User: The target is a DUF2958 domain-containing protein from a Thermoanaerobaculia bacterium.

Target sequence: MNEPTATTPRHLEQLLPLLRRYVPATQLRFLWSLATDSEEAEAFANQLRELATTIDAMPLTYQGDRIARLHYFAPSADWWITELDAGDGTASHPRLEPQHQAFGLSRLFDDPELGYISLPELLRTPGVEIDLYWSPKSVEDLRARCAR

Starting minibinder: MSAVDLVRSFLRLLFDRARRGLDDGNASAIIYLKFRATILQRAAEKDPDVSEAELQQFDALKDLFSRAAEAIKNGESSEELRRLRRELERILDQ

A model of the two together, with the target as the first chain:
Amino acid sequence: MNEPTATTPRHLEQLLPLLRRYVPATQLRFLWSLATDSEEAEAFANQLRELATTIDAMPLTYQGDRIARLHYFAPSADWWITELDAGDGTASHPRLEPQHQAFGLSRLFDDPELGYISLPELLRTPGVEIDLYWSPKSVEDLRARCAR
Amino acid sequence: MSAVDLVRSFLRLLFDRARRGLDDGNASAIIYLKFRATILQRAAEKDPDVSEAELQQFDALKDLFSRAAEAIKNGESSEELRRLRRELERILDQ
Repeated sequence: MNEPTATTPRHLEQLLPLLRRYVPATQLRFLWSLATDSEEAEAFANQLRELATTIDAMPLTYQGDRIARLHYFAPSADWWITELDAGDGTASHPRLEPQHQAFGLSRLFDDPELGYISLPELLRTPGVEIDLYWSPKSVEDLRARCAR
Repeated sequence: MSAVDLVRSFLRLLFDRARRGLDDGNASAIIYLKFRATILQRAAEKDPDVSEAELQQFDALKDLFSRAAEAIKNGESSEELRRLRRELERILDQ
């Protein structure tokens, strides 16, 4: 069994098309500078590679196991993502624009609600960040944590 | 929501994430928060409604984050991390 070269996840630029679709633009520019121009560059480069790997491995719509593997947050809100839309940005109908959606648990006020989440709308939310240090949690556990 | 309310909301978010990073012993998380605090401080310096005392509070946070990241990297005891955790709460209470 040949192991890929241990020293080479080398091309952060190859991750940008994916990361731009799932990381808020301001956060991505900031992380990019950390991953390329800081004392901790290798650690942040590895965080970006791990994030891309997690995104690539997300269950598609109707194939999820109700485990939130991505988390976005803003000062007053949380989005826990369990599934990405089966679409790869390709329209499901000839006259429709490609969908860019996720499915998960949203907490904008008191009670979390399960449903579809527009990624373009999420990524434009003021102060939103994708959680780089998220550990997967079930929807059931998250609802229990949100309960008082 | 006013600009001061937004700064307070971002500070509360920083503290919440710092609590988690210290509890998890995650040095990269704490280093990220130090850089986020630096960015917030630069924005706050341009706001005429932010006091000098509030700006100095950012300096205390950045220093705490530096010490916490080093403590985690050096494998220091959970007692030291809990002391840093309490120091974080004292900064918040000001």

Reply: Every structure and binding outcome here is predicted by computation, not measured.

User: What does S9G do?

Reply: Predicted binding is unchanged. Ser9, in the binder's first helix, rests against the target's Pro75, which glycine only grazes. Elsewhere, binder Ser28 gains contact with target Phe44. The starting design remains the parent.

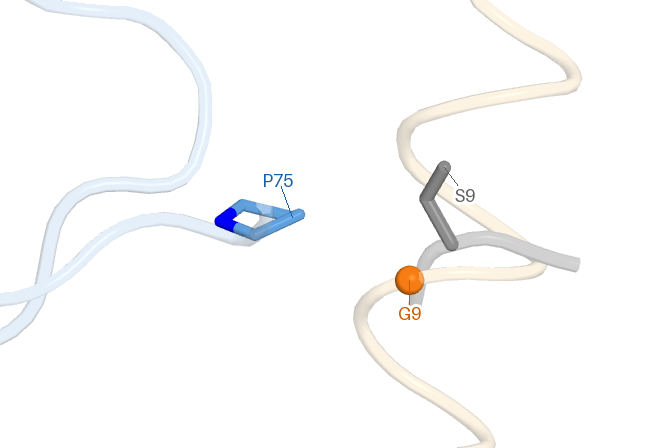
S9G beside target Pro75, with the old side chain gray, the new one orange and target residues blue. Throughout, dashed lines are the polar contacts of just the one model drawn; a bond that most other predictions lack is treated as absent in the text.

User: How about R12K?

Reply: The design ranks about the same. Neither arginine nor lysine makes a lasting target contact from this first-helix position, and the parent keeps Arg12.

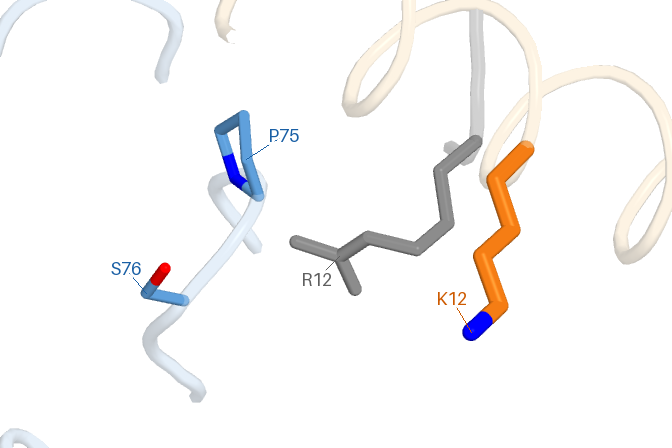
R12K with target Pro75 and Ser76.

User: What happens with F35H?

Reply: Predicted affinity increases. In the binder's second helix, histidine lies against target Phe30 and Leu34 just as phenylalanine does, so these contacts don't explain the gain. A ring that can also hydrogen bond may suit a spot near the target's Glu40. This design becomes the parent.

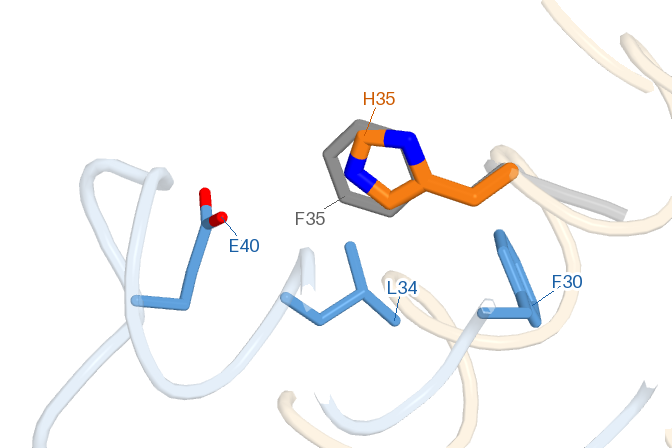
F35H with target Phe30, Leu34 and Glu40.

User: And I31V/Y32L?

Reply: Predicted affinity falls sharply. In the parent's second helix, Ile31 packs against target Glu40 and Phe44, while Tyr32 nestles among target Phe30, Leu31, Phe44 and Leu132 and hydrogen bonds to Gln27 and Glu129. With both side chains shortened, the binder has no reliable predicted placement. Leucine cannot make those hydrogen bonds, but this design cannot separate the two mutations' effects. Both are dropped.

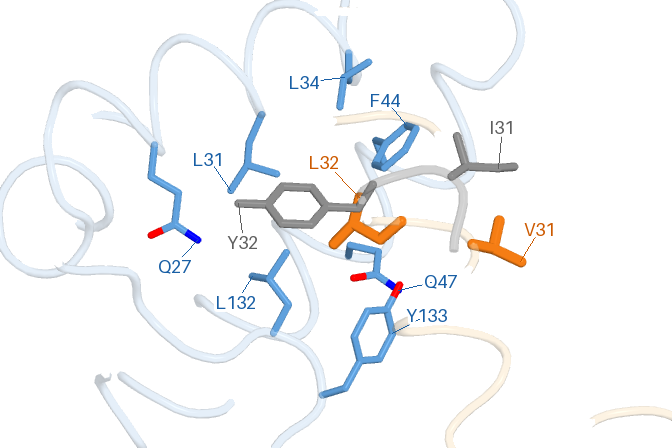
I31V/Y32L with target Gln27, Leu31, Leu34, Phe44, Gln47, Leu132 and Tyr133.

User: What about Y32Q?

Reply: It ranks far worse, and the binding mode becomes uncertain. Glutamine can hydrogen bond, but probably lacks the reach and broad ring with which tyrosine fills the target's hydrophobic pocket. Changing the binder's Tyr32 alone is enough for a large loss, so the parent stays.

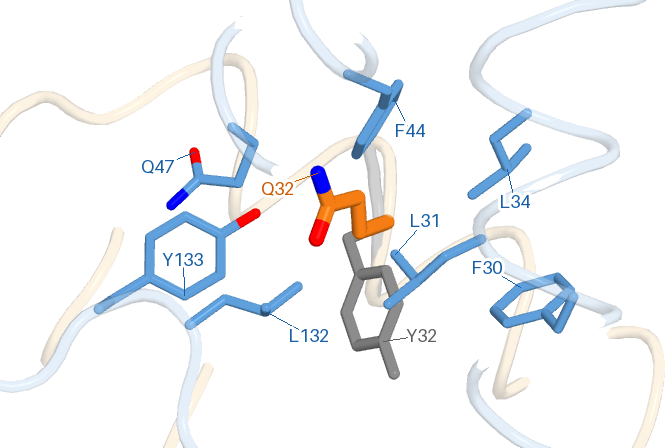
Y32Q laid onto the parent's pose, with target Phe30, Leu31, Leu34, Phe44, Gln47, Leu132 and Tyr133.

User: How does F10R fare?

Reply: Predicted binding is reduced. Phe10, in the binder's first helix, covers target Pro75 and Gly127. Arginine finds no stable contact, and binder Ser9 also loses touch with Pro75. A charged side chain seems a poor match for this nonpolar loop surface, and the mutation is discarded.

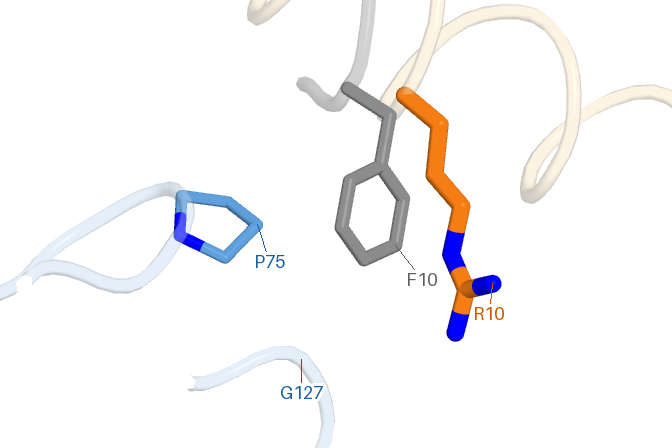
F10R with target Pro75 and Gly127.

User: What does R36K do?

Reply: It is expected to enhance affinity. Like arginine, lysine at this second-helix position touches target Phe30 and forms a salt bridge with Glu129, though it packs less against that glutamate. The slimmer side chain may fit more easily, but the contacts offer no clear reason. Lys36 is carried forward.

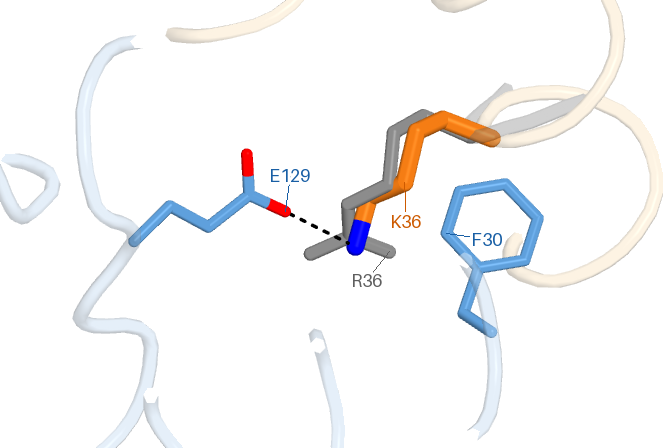
R36K with target Phe30 and Glu129.

User: And D16R/S28G?

Reply: Predicted affinity rises. In the binder's first helix, Asp16 has no regular partner, while arginine just brushes target Ala74. In the second, Gly28 keeps serine's backbone hydrogen bond to target Tyr133, which needs no side chain. Reversing a charge or removing bulk could help, but neither mutation is isolated. Both join the parent.

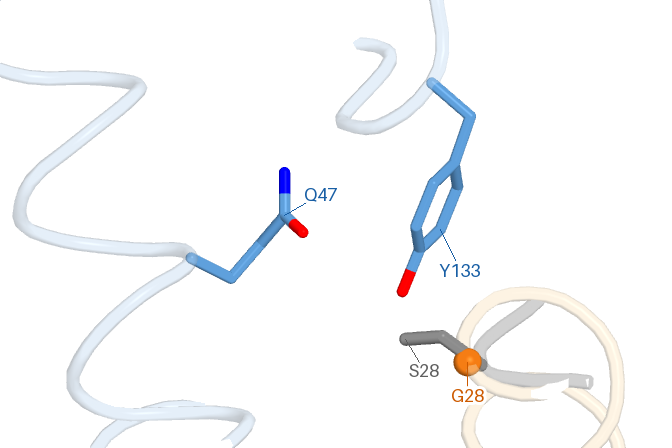
The S28G mutation with target Gln47 and Tyr133.

User: What happens with R17M?

Reply: Predicted binding is improved. The binder's Arg17, in the first helix, packs against target Phe73 and forms a salt bridge with Asp131. Methionine gives up the bridge and keeps the packing. This suggests that a nonpolar partner for that aromatic ring is worth more here than the charge pair. This design is the new parent.

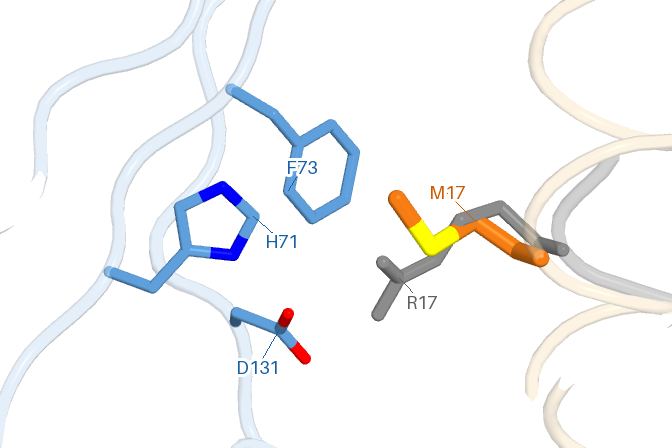
R17M with target His71, Phe73 and Asp131.

User: How about Y32R?

Reply: Predicted affinity decreases steeply, with no dependable placement on the target. The parent's Tyr32 has the hydrogen bonds and packing described earlier and also touches target Leu34 and Tyr133. Arginine is long, but would probably bury a charge among hydrophobic side chains without matching the ring's shape. Tyrosine stays.

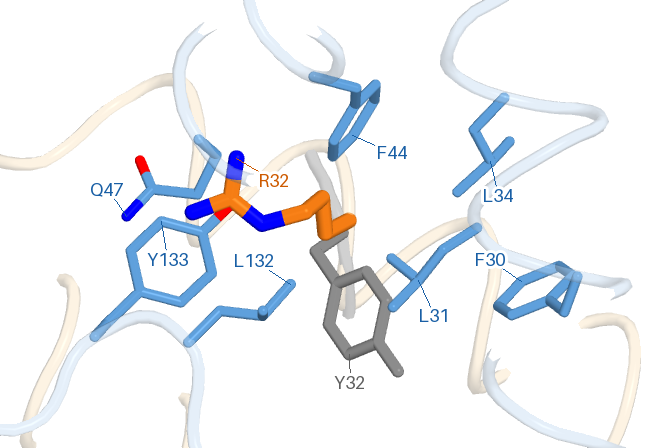
Y32R laid onto the parent's pose, with target Phe30, Leu31, Leu34, Phe44, Gln47, Leu132 and Tyr133.

User: What does R12K do in this parent?

Reply: Predicted affinity holds level, as before. Binder position 12 still has no persistent target contact with either side chain, and the mutation is not kept.

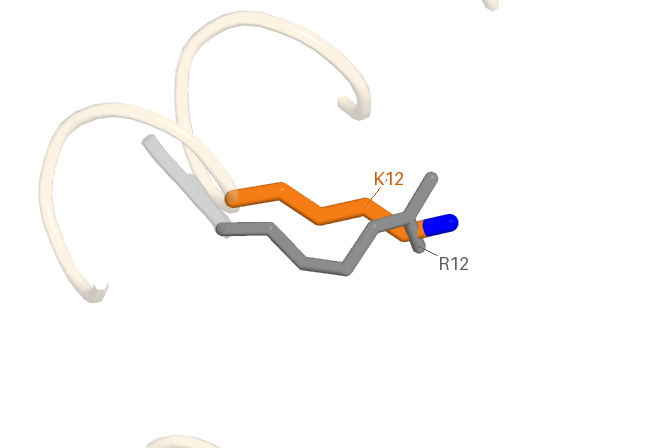
R12K, with no target residue close enough to draw.

User: And I39V?

Reply: Predicted binding is unchanged. Valine, though shorter than isoleucine, still reaches target Phe30 from the binder's second helix, so either branched side chain appears sufficient. The parent retains Ile39.

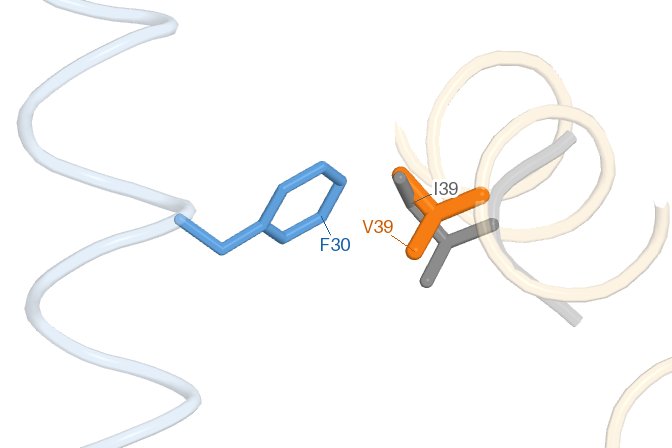
I39V with target Phe30.

User: How does S9T fare?

Reply: It ranks about level with the parent. Threonine sits against target Pro75 as serine does, and its extra methyl group brings no evident benefit. The binder keeps Ser9.

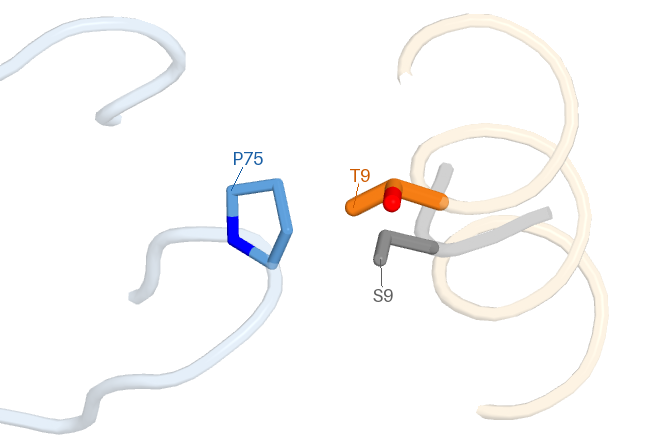
S9T with target Pro75.

User: What about F15Y?

Reply: Predicted affinity stays much the same. Neither ring engages the target consistently from the binder's first helix, so the added hydroxyl gains no partner there. Phe15 remains.

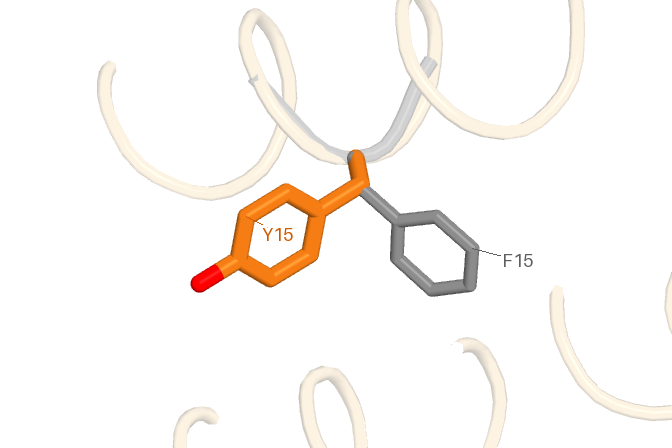
F15Y, with no target residue close enough to draw.

User: What happens with Y32E?

Reply: The design ranks far worse, and the prediction cannot settle on a binding mode. Glutamate probably underfills the pocket occupied by the binder's Tyr32, while bringing negative charge near the hydrophobic lining and target Glu129. The parent stays.

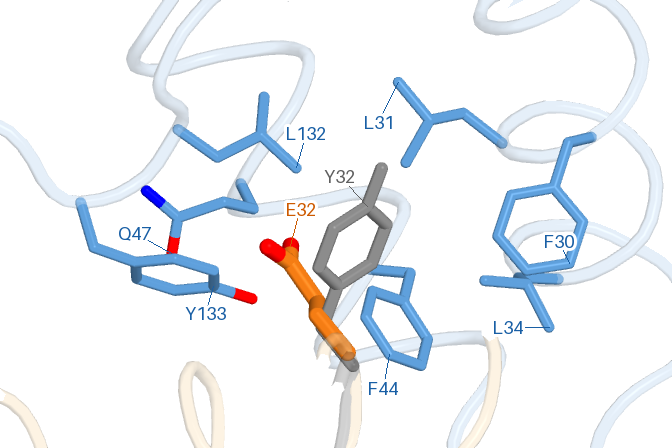
Y32E laid onto the parent's pose, with target Phe30, Leu31, Leu34, Phe44, Gln47, Leu132 and Tyr133.

User: And F10M?

Reply: Predicted binding is essentially unchanged. Methionine keeps phenylalanine's contact with target Pro75 but loses Gly127. Together with F10R, this suggests that binder position 10 needs nonpolar packing on the proline, though not necessarily a ring. The parent keeps Phe10.

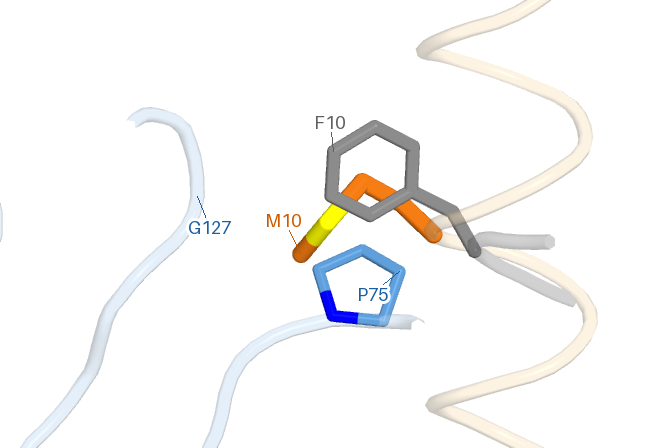
F10M with target Pro75 and Gly127.

User: Which design is best overall?

Reply: The one carrying D16R/R17M/S28G/F35H/R36K, which ranks far better than the start and has a confidently predicted interface.

Final sequence: MSAVDLVRSFLRLLFRMARRGLDDGNAGAIIYLKHKATILQRAAEKDPDVSEAELQQFDALKDLFSRAAEAIKNGESSEELRRLRRELERILDQ

In this model, binder His35 also touches target Phe44 and hydrogen bonds to Glu40, while Lys36 keeps its salt bridge but no longer packs on Phe30. Binder Arg16 pairs with target Asp78, although it lies near the like-charged Arg107. Binder Arg20 now pairs with target Asp131, which may offset the bridge lost through R17M.

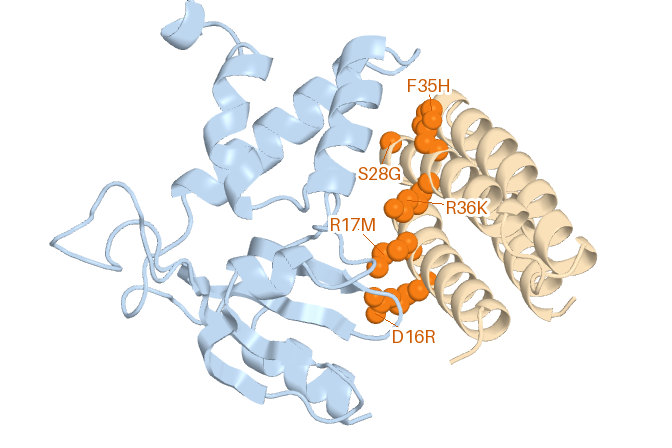
The final complex, with the target pale blue, the binder pale orange and side chains that differ from the start as orange spheres.

User: What does this target want from a binder?

Reply: Above all, the predictions favor tyrosine at binder position 32, with its ring in the pocket around target Phe30, Leu31, Phe44 and Leu132 and hydrogen bonds to Gln27 and Glu129. Nearby in the binder, they favor histidine at 35, lysine at 36 facing target Glu129, and isoleucine or valine at 39. Binder Ile31 also packs here, but is never changed alone.

Along the binder's first helix, they favor nonpolar side chains: phenylalanine or methionine at 10 against target Pro75, and methionine at 17 against target Phe73, with the unvaried Leu13 touching both. Binder Arg16 and Gly28 are supported only as a pair, while positions 9, 12 and 15 tolerate the modest changes tried.

The predictions argue against arginine at binder position 10 and, most strongly, against trading Tyr32 for glutamine, arginine or glutamate, or making the paired I31V/Y32L change.